Interviewer: The target is ribosome-binding factor A from a Magnetococcales bacterium: MKEMSVRQERVAEQIREALGQSLSKGGFKNPLIDGMISIPHVWISPDLRNARVFFTTLNDADQDMTKEVAKALNAEAFRFQQELTKFSRKSTPRLKFIPDEDTARTARIEALFNQIGVGA

The starting antibody Fv, with heavy (HC) and light (LC) chains numbered sequentially, is: VH: EVKLVESGGDLVKPGGSLKLSCAASGFTFSDYAMSWVRQTPDKRLEWVATITSSGGRTYYPDSVKGRFTISRDNAKNTLYLQMSSLKSEDTAMYYCARLSRSFPYAMAYWGQGTTVTVSS VL: DIELTQSPSSLTVTAGEKVTMSCKSSQSLDEDDNPWNSLTWYQQKPGQPPKLLIYWVSFRASGVPDRFTGSGSGRDFTLTISSVQAEDLAVYYCQNKYRFRVTFGAGTKLELK

Folding the sequences together gives this model.
Amino acid sequence: MKEMSVRQERVAEQIREALGQSLSKGGFKNPLIDGMISIPHVWISPDLRNARVFFTTLNDADQDMTKEVAKALNAEAFRFQQELTKFSRKSTPRLKFIPDEDTARTARIEALFNQIGVGA
Amino acid sequence: EVKLVESGGDLVKPGGSLKLSCAASGFTFSDYAMSWVRQTPDKRLEWVATITSSGGRTYYPDSVKGRFTISRDNAKNTLYLQMSSLKSEDTAMYYCARLSRSFPYAMAYWGQGTTVTVSS
Amino acid sequence: DIELTQSPSSLTVTAGEKVTMSCKSSQSLDEDDNPWNSLTWYQQKPGQPPKLLIYWVSFRASGVPDRFTGSGSGRDFTLTISSVQAEDLAVYYCQNKYRFRVTFGAGTKLELK
Repeated sequence: MKEMSVRQERVAEQIREALGQSLSKGGFKNPLIDGMISIPHVWISPDLRNARVFFTTLNDADQDMTKEVAKALNAEAFRFQQELTKFSRKSTPRLKFIPDEDTARTARIEALFNQIGVGA
Repeated sequence: EVKLVESGGDLVKPGGSLKLSCAASGFTFSDYAMSWVRQTPDKRLEWVATITSSGGRTYYPDSVKGRFTISRDNAKNTLYLQMSSLKSEDTAMYYCARLSRSFPYAMAYWGQGTTVTVSS
Repeated sequence: DIELTQSPSSLTVTAGEKVTMSCKSSQSLDEDDNPWNSLTWYQQKPGQPPKLLIYWVSFRASGVPDRFTGSGSGRDFTLTISSVQAEDLAVYYCQNKYRFRVTFGAGTKLELK
């Protein structure tokens, strides 16, 4: 059972790539929106009007901080939506940023930091 | 085609141990978080454990924490559940399930189950 | 943990009838910043594992007929079958996830006369 059609997958990947580039360029007023945020996955609705953008941070084990990052990203959703218009003349989806709870890579990063004593 | 096959269910005495396996095929196993869910004789469903795609984090309800360990071998496309200190209330059909990336904790694919019976 | 209470525990109806079943959570599932909190419905036929029916309250899984509708918010959620078919005989479970913990309702059994 597929979660998305081929068309949905293509549009979702275009969104993922565009938003990842926007995040890496920076320039956000809110300091919680930093360059260590990445976009591993995007889901888009069948009508292509609503996208759910899954993001990660360095310390995704901190659920309270992750919620604050989600609030910050969603408060700037309009800005991210405007970035998408640069790649398409059709209507752009509404964006909702959701923490990616499959955080395998983050757990490894924490282990490496603990090995070198960064968390001390 | 996504396929999940559980094995290792058996009759065991209280206090005993048992290791269940779930063989996965038809998808890139290392891309997906996995769960064990059990169905007791009264037909209730109970979540037992979740493991992230790389195995970096695991989660358990209080009823099994400390007694059960979920693990995975991504090179062998296999999910495991090590059970110890088994109790009669652990008697159930045990399913492995693949979690959705787009719909957190929606379990779109389930195996056929393996039966564990704990009795004297 | 969040508890999910399903009602009724069982239903007997005639083919073609409209069926409504309830799933009520012990706490509101509406969080300001928790769009990943999803109320999910499963259908389980005898001798089979559960199958995903509805995710994120109202989105039908692939291949699920239009007669299945999920709705609700806050603490109160509903699965509706607009015209019951013979193949809809099953137990229906709701499920929620909150802070990495998963909870299932006890199920509603649907039978046809």

Where does it sit?

Designer: Across the target's strand residues His41, Trp43 and Phe54, reaching its N-terminus, the helix around Lys67 and the acidic loop from Asp100 to Asp102. All structures and outcomes here are model predictions, so experiments could disagree.

Interviewer: The first round pairs HC S102G with LC P35Y. Would binding suffer?

Designer: Yes, it is predicted to. HC Ser102 hydrogen-bonds to target Glu3 and His41 and rests against Trp43, while LC Pro35 only grazes the target. Glycine removes a bonding hydroxyl, but the variant has no reliable pose, and neither swap can be singled out.

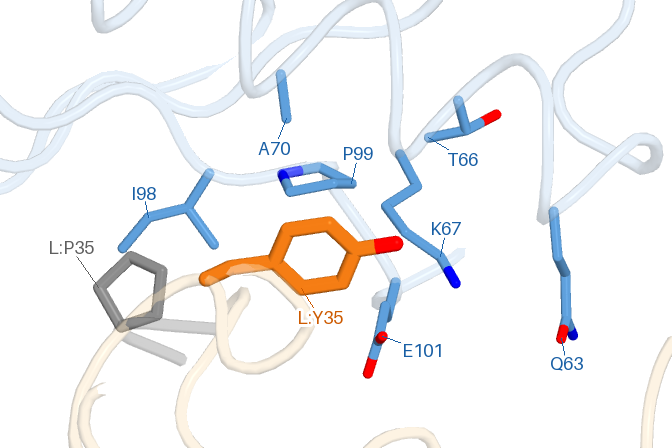
LC P35Y near target Lys67, Ala70 and Pro99, with old side chains gray, new ones orange and target residues blue. In every panel, a dashed line is a polar contact in that particular model; the description keeps to bonds found in a majority of the models.

Interviewer: With HC R101I and P104D, does the variant retain less affinity than the start?

Designer: No, it is predicted to hold more. In CDR-H3, Arg101 offers a backbone hydrogen bond to target Glu3, whereas isoleucine lies against His41 and Phe54, plausibly suiting those rings. Asp104 largely gives up proline's contact with Phe54. Some other contacts go, but HC Arg98 gains a salt bridge to target Glu3, and HC Tyr105 a hydrogen bond to target Asp100. The pair shares the credit and enters the working design.

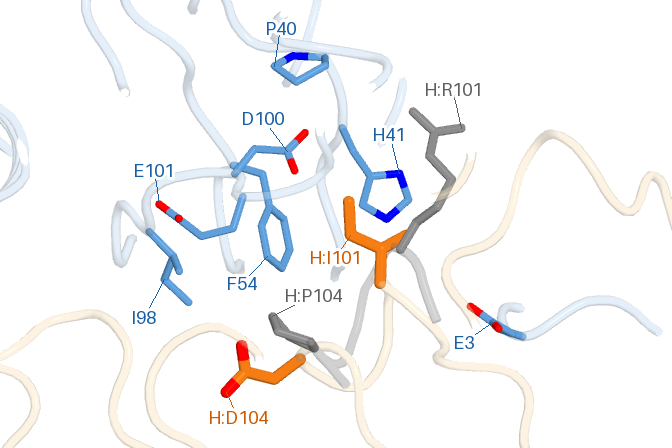
HC R101I and P104D with target Glu3, His41, Phe54 and Asp100.

Interviewer: Would LC P35Y with W36F disrupt binding?

Designer: Yes, severely, in the prediction. In CDR-L1, Pro35 now touches target Ala70 and Pro99. Trp36 lies against Gln63, Thr66, Lys67 and Pro99, and hydrogen-bonds to Glu101. Phenylalanine is smaller and lacks that donor, which may matter, though no dependable pose emerges.

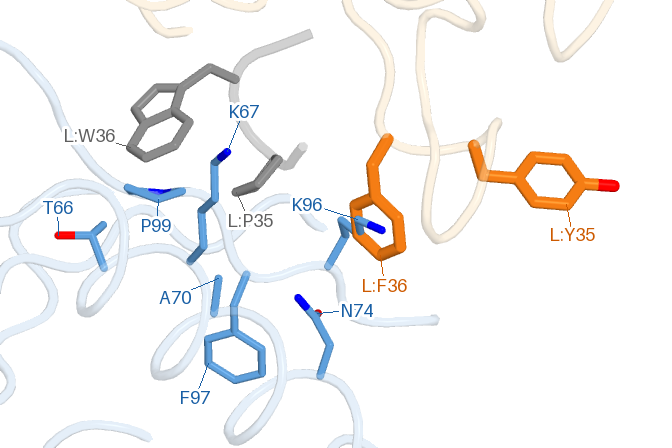
LC W36F and P35Y laid onto the earlier pose, near target Thr66, Lys67, Ala70 and Pro99.

Interviewer: With HC D31H and A33I, is binding tightened or loosened?

Designer: Loosened, by the look of the model. Both CDR-H1 positions only brush target Asp102. Histidine stays marginal, while isoleucine presses against it. The pose shifts, and losses include the HC Ile101 contact with target His41 and the HC Tyr105 bond to target Asp100. Added bulk may be nudging the binder aside.

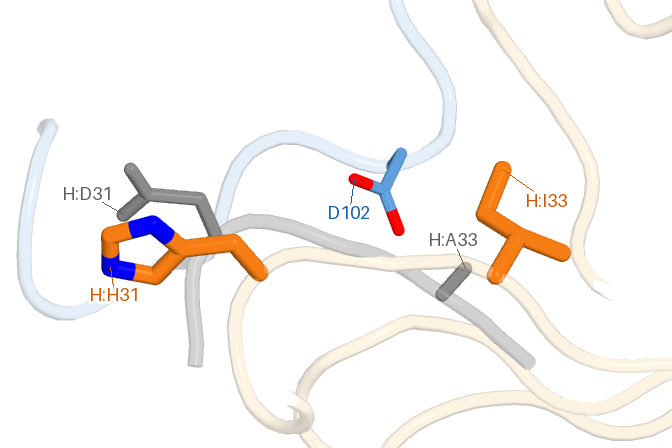
HC D31H and A33I beside target Asp102.

Interviewer: Would the binder do better or worse after HC T52K?

Designer: Much worse, the prediction says. Thr52 in CDR-H2 sits against target Asp102. Lysine would complement the charge, yet the model cannot place the variant with confidence. Perhaps the space only fits a short side chain.

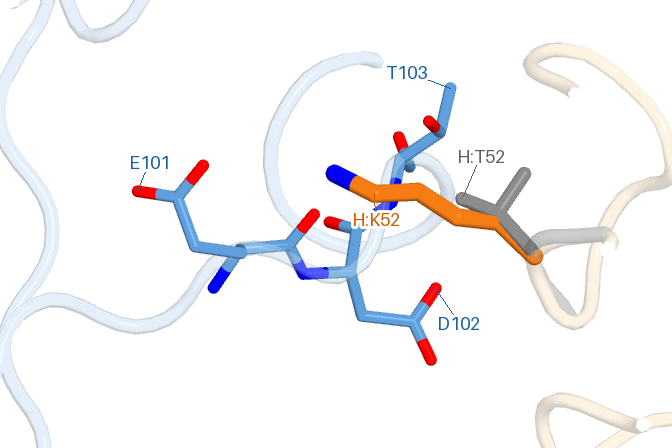
HC T52K laid onto the earlier pose, beside target Glu101, Asp102 and Thr103.

Interviewer: Verdict on LC W56L?

Designer: Predicted to be strongly detrimental. Trp56 in CDR-L2 spans target Trp43, Arg52, Phe54 and Ile98. Leucine yields no trustworthy pose. It keeps the hydrophobicity but probably cannot cover so broad a patch.

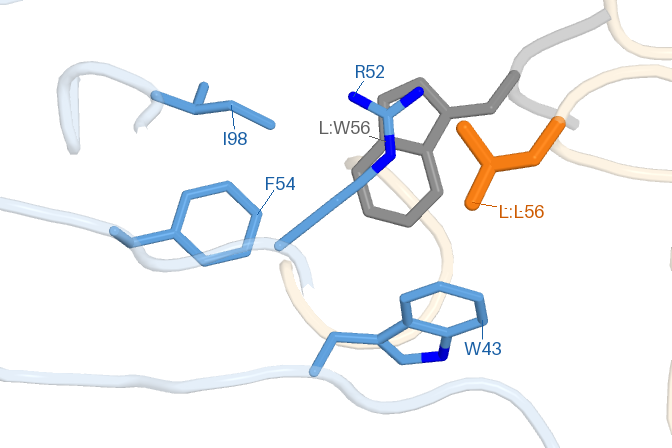
LC W56L with target Trp43, Arg52, Phe54 and Ile98.

Interviewer: If HC S102D were made, would binding suffer?

Designer: No, it is expected to improve. Aspartate keeps serine's hydrogen bond to target His41 and backbone bond to Trp43, and adds packing against Met4 and Trp43. It loses the bond to Glu3 and brings a like charge close to it, but the fuller fit seems to outweigh that. The working design takes this swap.

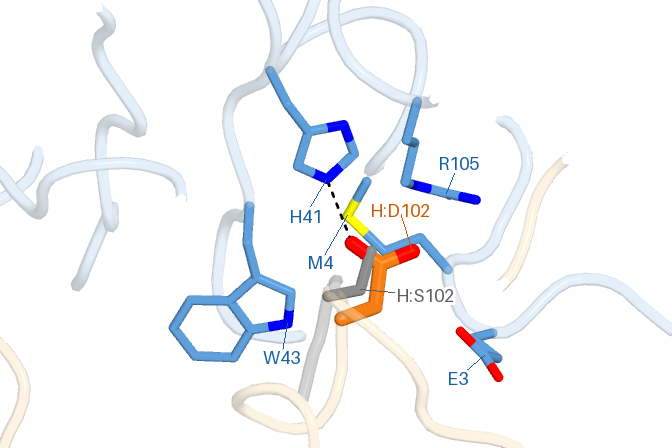
HC S102D among target Glu3, Met4, His41 and Trp43.

Interviewer: Does HC S53N retain less affinity than the working design?

Designer: Yes, far less is predicted. Ser53 in CDR-H2 hydrogen-bonds to target Asp102 through both backbone and hydroxyl. Asparagine can also donate bonds, but gives no convincing pose, so its extra length may spoil the geometry.

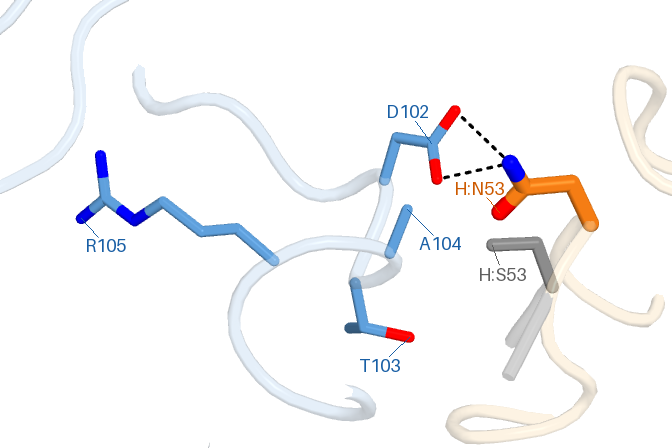
HC S53N near target Asp102, Thr103 and Ala104.

Interviewer: Would LC P35W disrupt binding?

Designer: No, predicted binding looks undisturbed. Tryptophan keeps proline's contact with target Ala70 and trades Pro99 for Lys71, Asn74 and Lys96. Meanwhile LC Asp32 loses its salt bridge to target Lys96, and LC Trp36 its bond to target Glu101. Gains and losses seem to cancel, so proline stays. Since a large ring fits here, size alone is unlikely to explain the rounds containing P35Y.

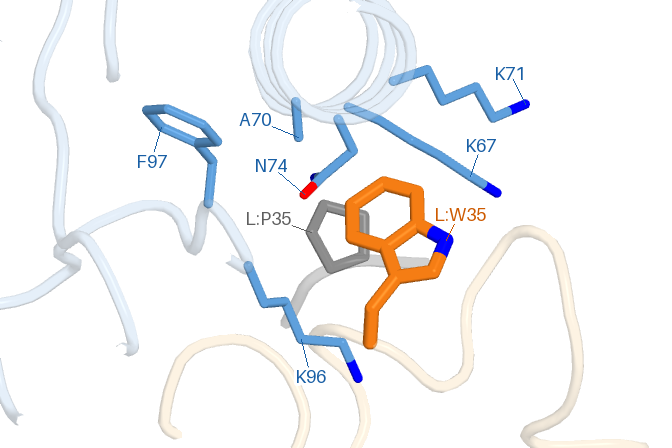
LC P35W with the old binder laid onto the new pose, near target Ala70, Lys71, Asn74 and Lys96.

Interviewer: Do HC D102N and Y105I together tighten or loosen binding?

Designer: They loosen it greatly, as modelled. HC Asn102 touches target Phe54 in place of aspartate's whole network. HC Tyr105 bonds to target Asp100 and leans on target Asp102, whereas isoleucine finds no lasting contact. HC Ile101 also leaves its aromatic partners. Either swap could be responsible.

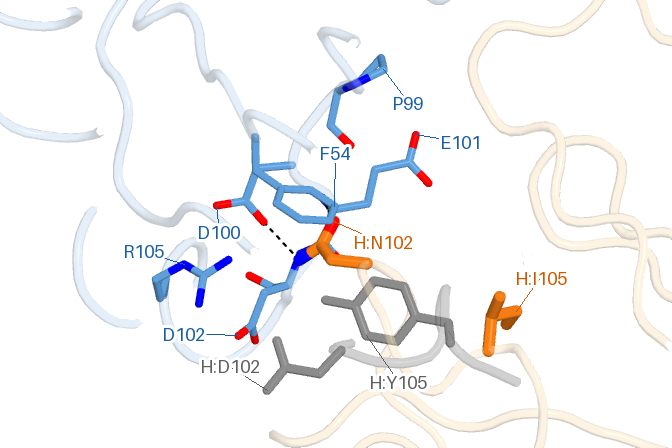
HC D102N and Y105I with the old binder laid onto the new pose, near target Phe54, Asp100 and Asp102.

Interviewer: Better or worse after HC Y105S alone?

Designer: Far worse in the model, with no settled pose. Serine keeps a hydroxyl, but presumably lacks both the reach to target Asp100 and the ring to rest on target Asp102. This round shows the tyrosine's predicted value in isolation.

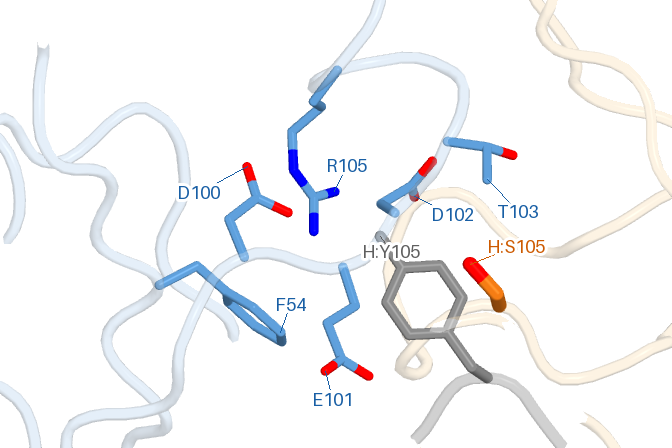
HC Y105S near target Asp100, Glu101 and Asp102.

Interviewer: Verdict on HC R57H with LC R99Y?

Designer: Heavily detrimental, by prediction. HC Arg57 forms a salt bridge with target Asp60. LC Arg99 forms one with target Glu101 and also touches Gln63. The variant has no credible pose. Losing positive charge opposite these acids is a likely cause, though the swaps cannot be separated.

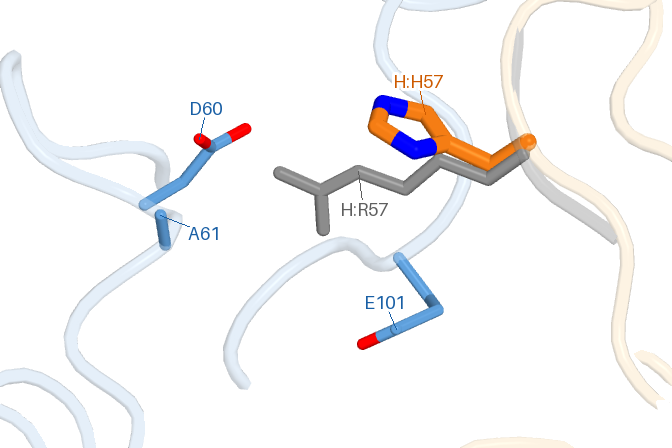
HC R57H laid onto the earlier pose, near target Asp60, Ala61 and Glu101.

Interviewer: Would binding suffer with HC S53Y?

Designer: Yes, the predicted loss is large. Serine's paired bonds to target Asp102 are again at stake, and the pose is again unresolved. Taken with asparagine, this suggests little room for anything bigger.

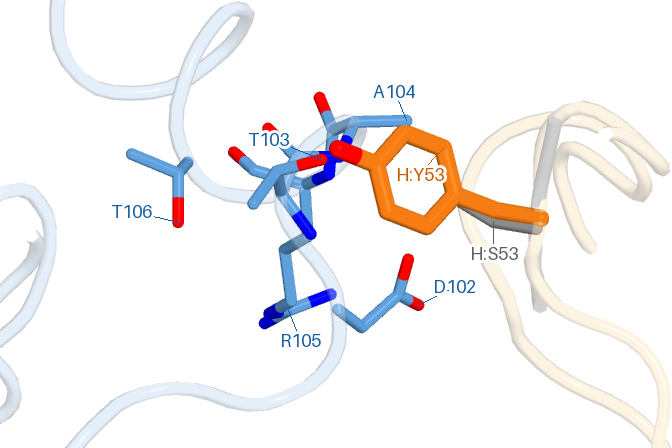
HC S53Y laid onto the earlier pose, near target Asp102, Ala104 and Arg105.

Interviewer: Does HC D31N retain less affinity than the working design?

Designer: No, its computed affinity is higher, and the swap is kept. The contacts don't explain why: either residue only skims target Asp102, and LC Glu31 and Asp32 lose salt bridges to target Arg52 and Lys96. Removing a negative charge near the acidic loop might help, although D31H also does that, in a pairing that fares worse.

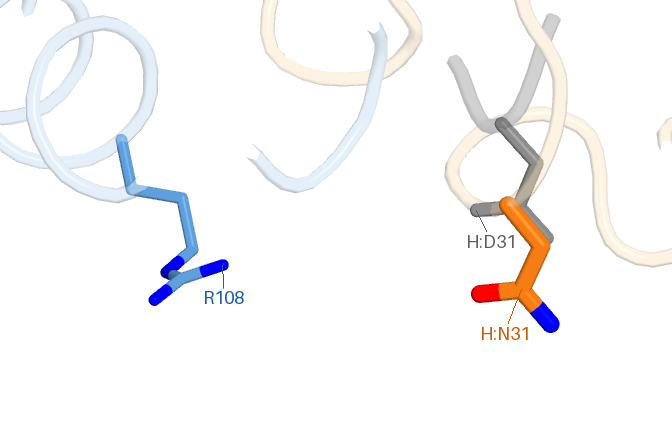
HC D31N with target Arg108.

Interviewer: Would HC A108D with LC W36Y disrupt binding?

Designer: Yes, the model has it weakened. HC Ala108 hardly meets target Met1, and aspartate there puts a like charge near Glu3. LC Tyr36 keeps only target Pro99 from tryptophan's broad footprint, losing the Glu101 bond. Gains elsewhere, including HC Tyr32 bonding to target Glu3, apparently fall short, and both swaps are suspects.

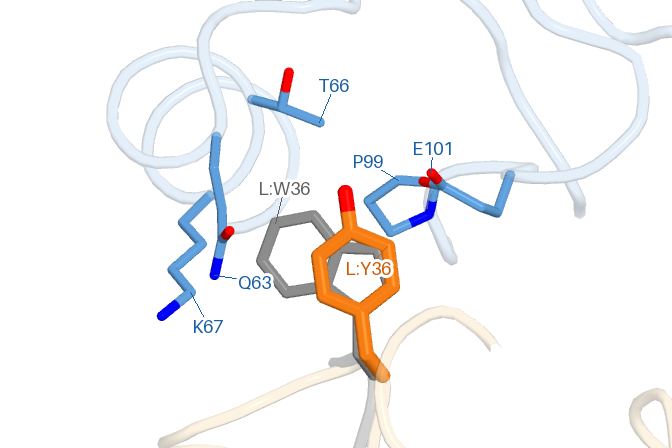
LC W36Y with target Gln63, Thr66, Lys67, Pro99 and Glu101.

Interviewer: With LC W56Y, is binding tightened or loosened?

Designer: Sharply loosened, going by the prediction. Tyrosine keeps target Trp43 and Arg52 and adds Asn50, but lets go of Phe54 and Ile98. The pose shifts: HC Asp104 gains a salt bridge to target Arg52, while HC Asp102 and Tyr105 lose their bonds to target His41 and Asp100. As with leucine, a smaller side chain seems unable to span the patch.

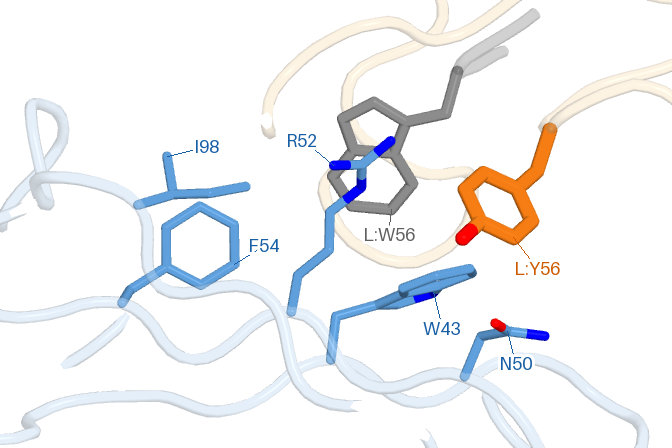
LC W56Y with target Trp43, Asn50, Arg52, Phe54 and Ile98.

Interviewer: Which design comes out best?

Designer: The one carrying HC D31N, R101I, S102D and P104D. It is predicted to bind far better than the start, with moderate confidence in its interface. Its sequence is: VH: EVKLVESGGDLVKPGGSLKLSCAASGFTFSNYAMSWVRQTPDKRLEWVATITSSGGRTYYPDSVKGRFTISRDNAKNTLYLQMSSLKSEDTAMYYCARLSIDFDYAMAYWGQGTTVTVSS VL: DIELTQSPSSLTVTAGEKVTMSCKSSQSLDEDDNPWNSLTWYQQKPGQPPKLLIYWVSFRASGVPDRFTGSGSGRDFTLTISSVQAEDLAVYYCQNKYRFRVTFGAGTKLELK

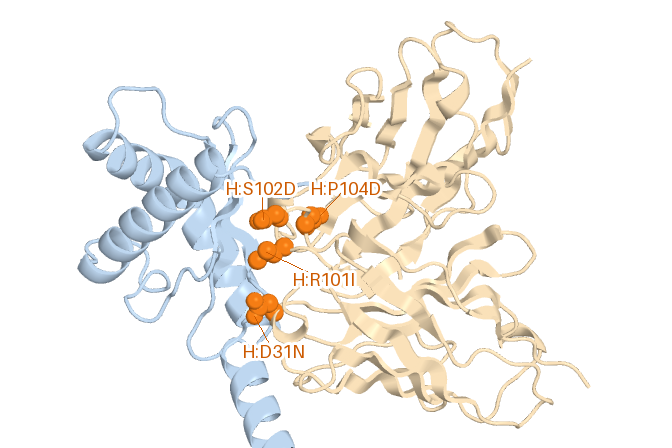
The final complex, with the target pale blue, the binder pale orange and side chains that differ from the start as orange spheres.

Interviewer: What does this target want from a binder?

Designer: The predictions favor broad coverage of its strand surface: LC Trp56 across target Trp43, Arg52, Phe54 and Ile98, and HC Asp102 bonding to target His41 and Trp43. Beside them, HC Ile101 covers target His41 and Phe54, though its benefit is only seen together with HC Asp104.

At the target's acidic loop, they favor compact HC Thr52 and Ser53, the long reach of HC Tyr105, and neutral HC Asn31 nearby. Paired swaps also suggest keeping LC Trp36 against the helix and Glu101, and HC Arg57 and LC Arg99 opposite target Asp60 and Glu101. LC position 35 accepts proline or tryptophan.

They disfavor shrinking LC Trp56 or HC Tyr105, enlarging HC positions 52 and 53, and choosing a residue by charge alone without considering its fit.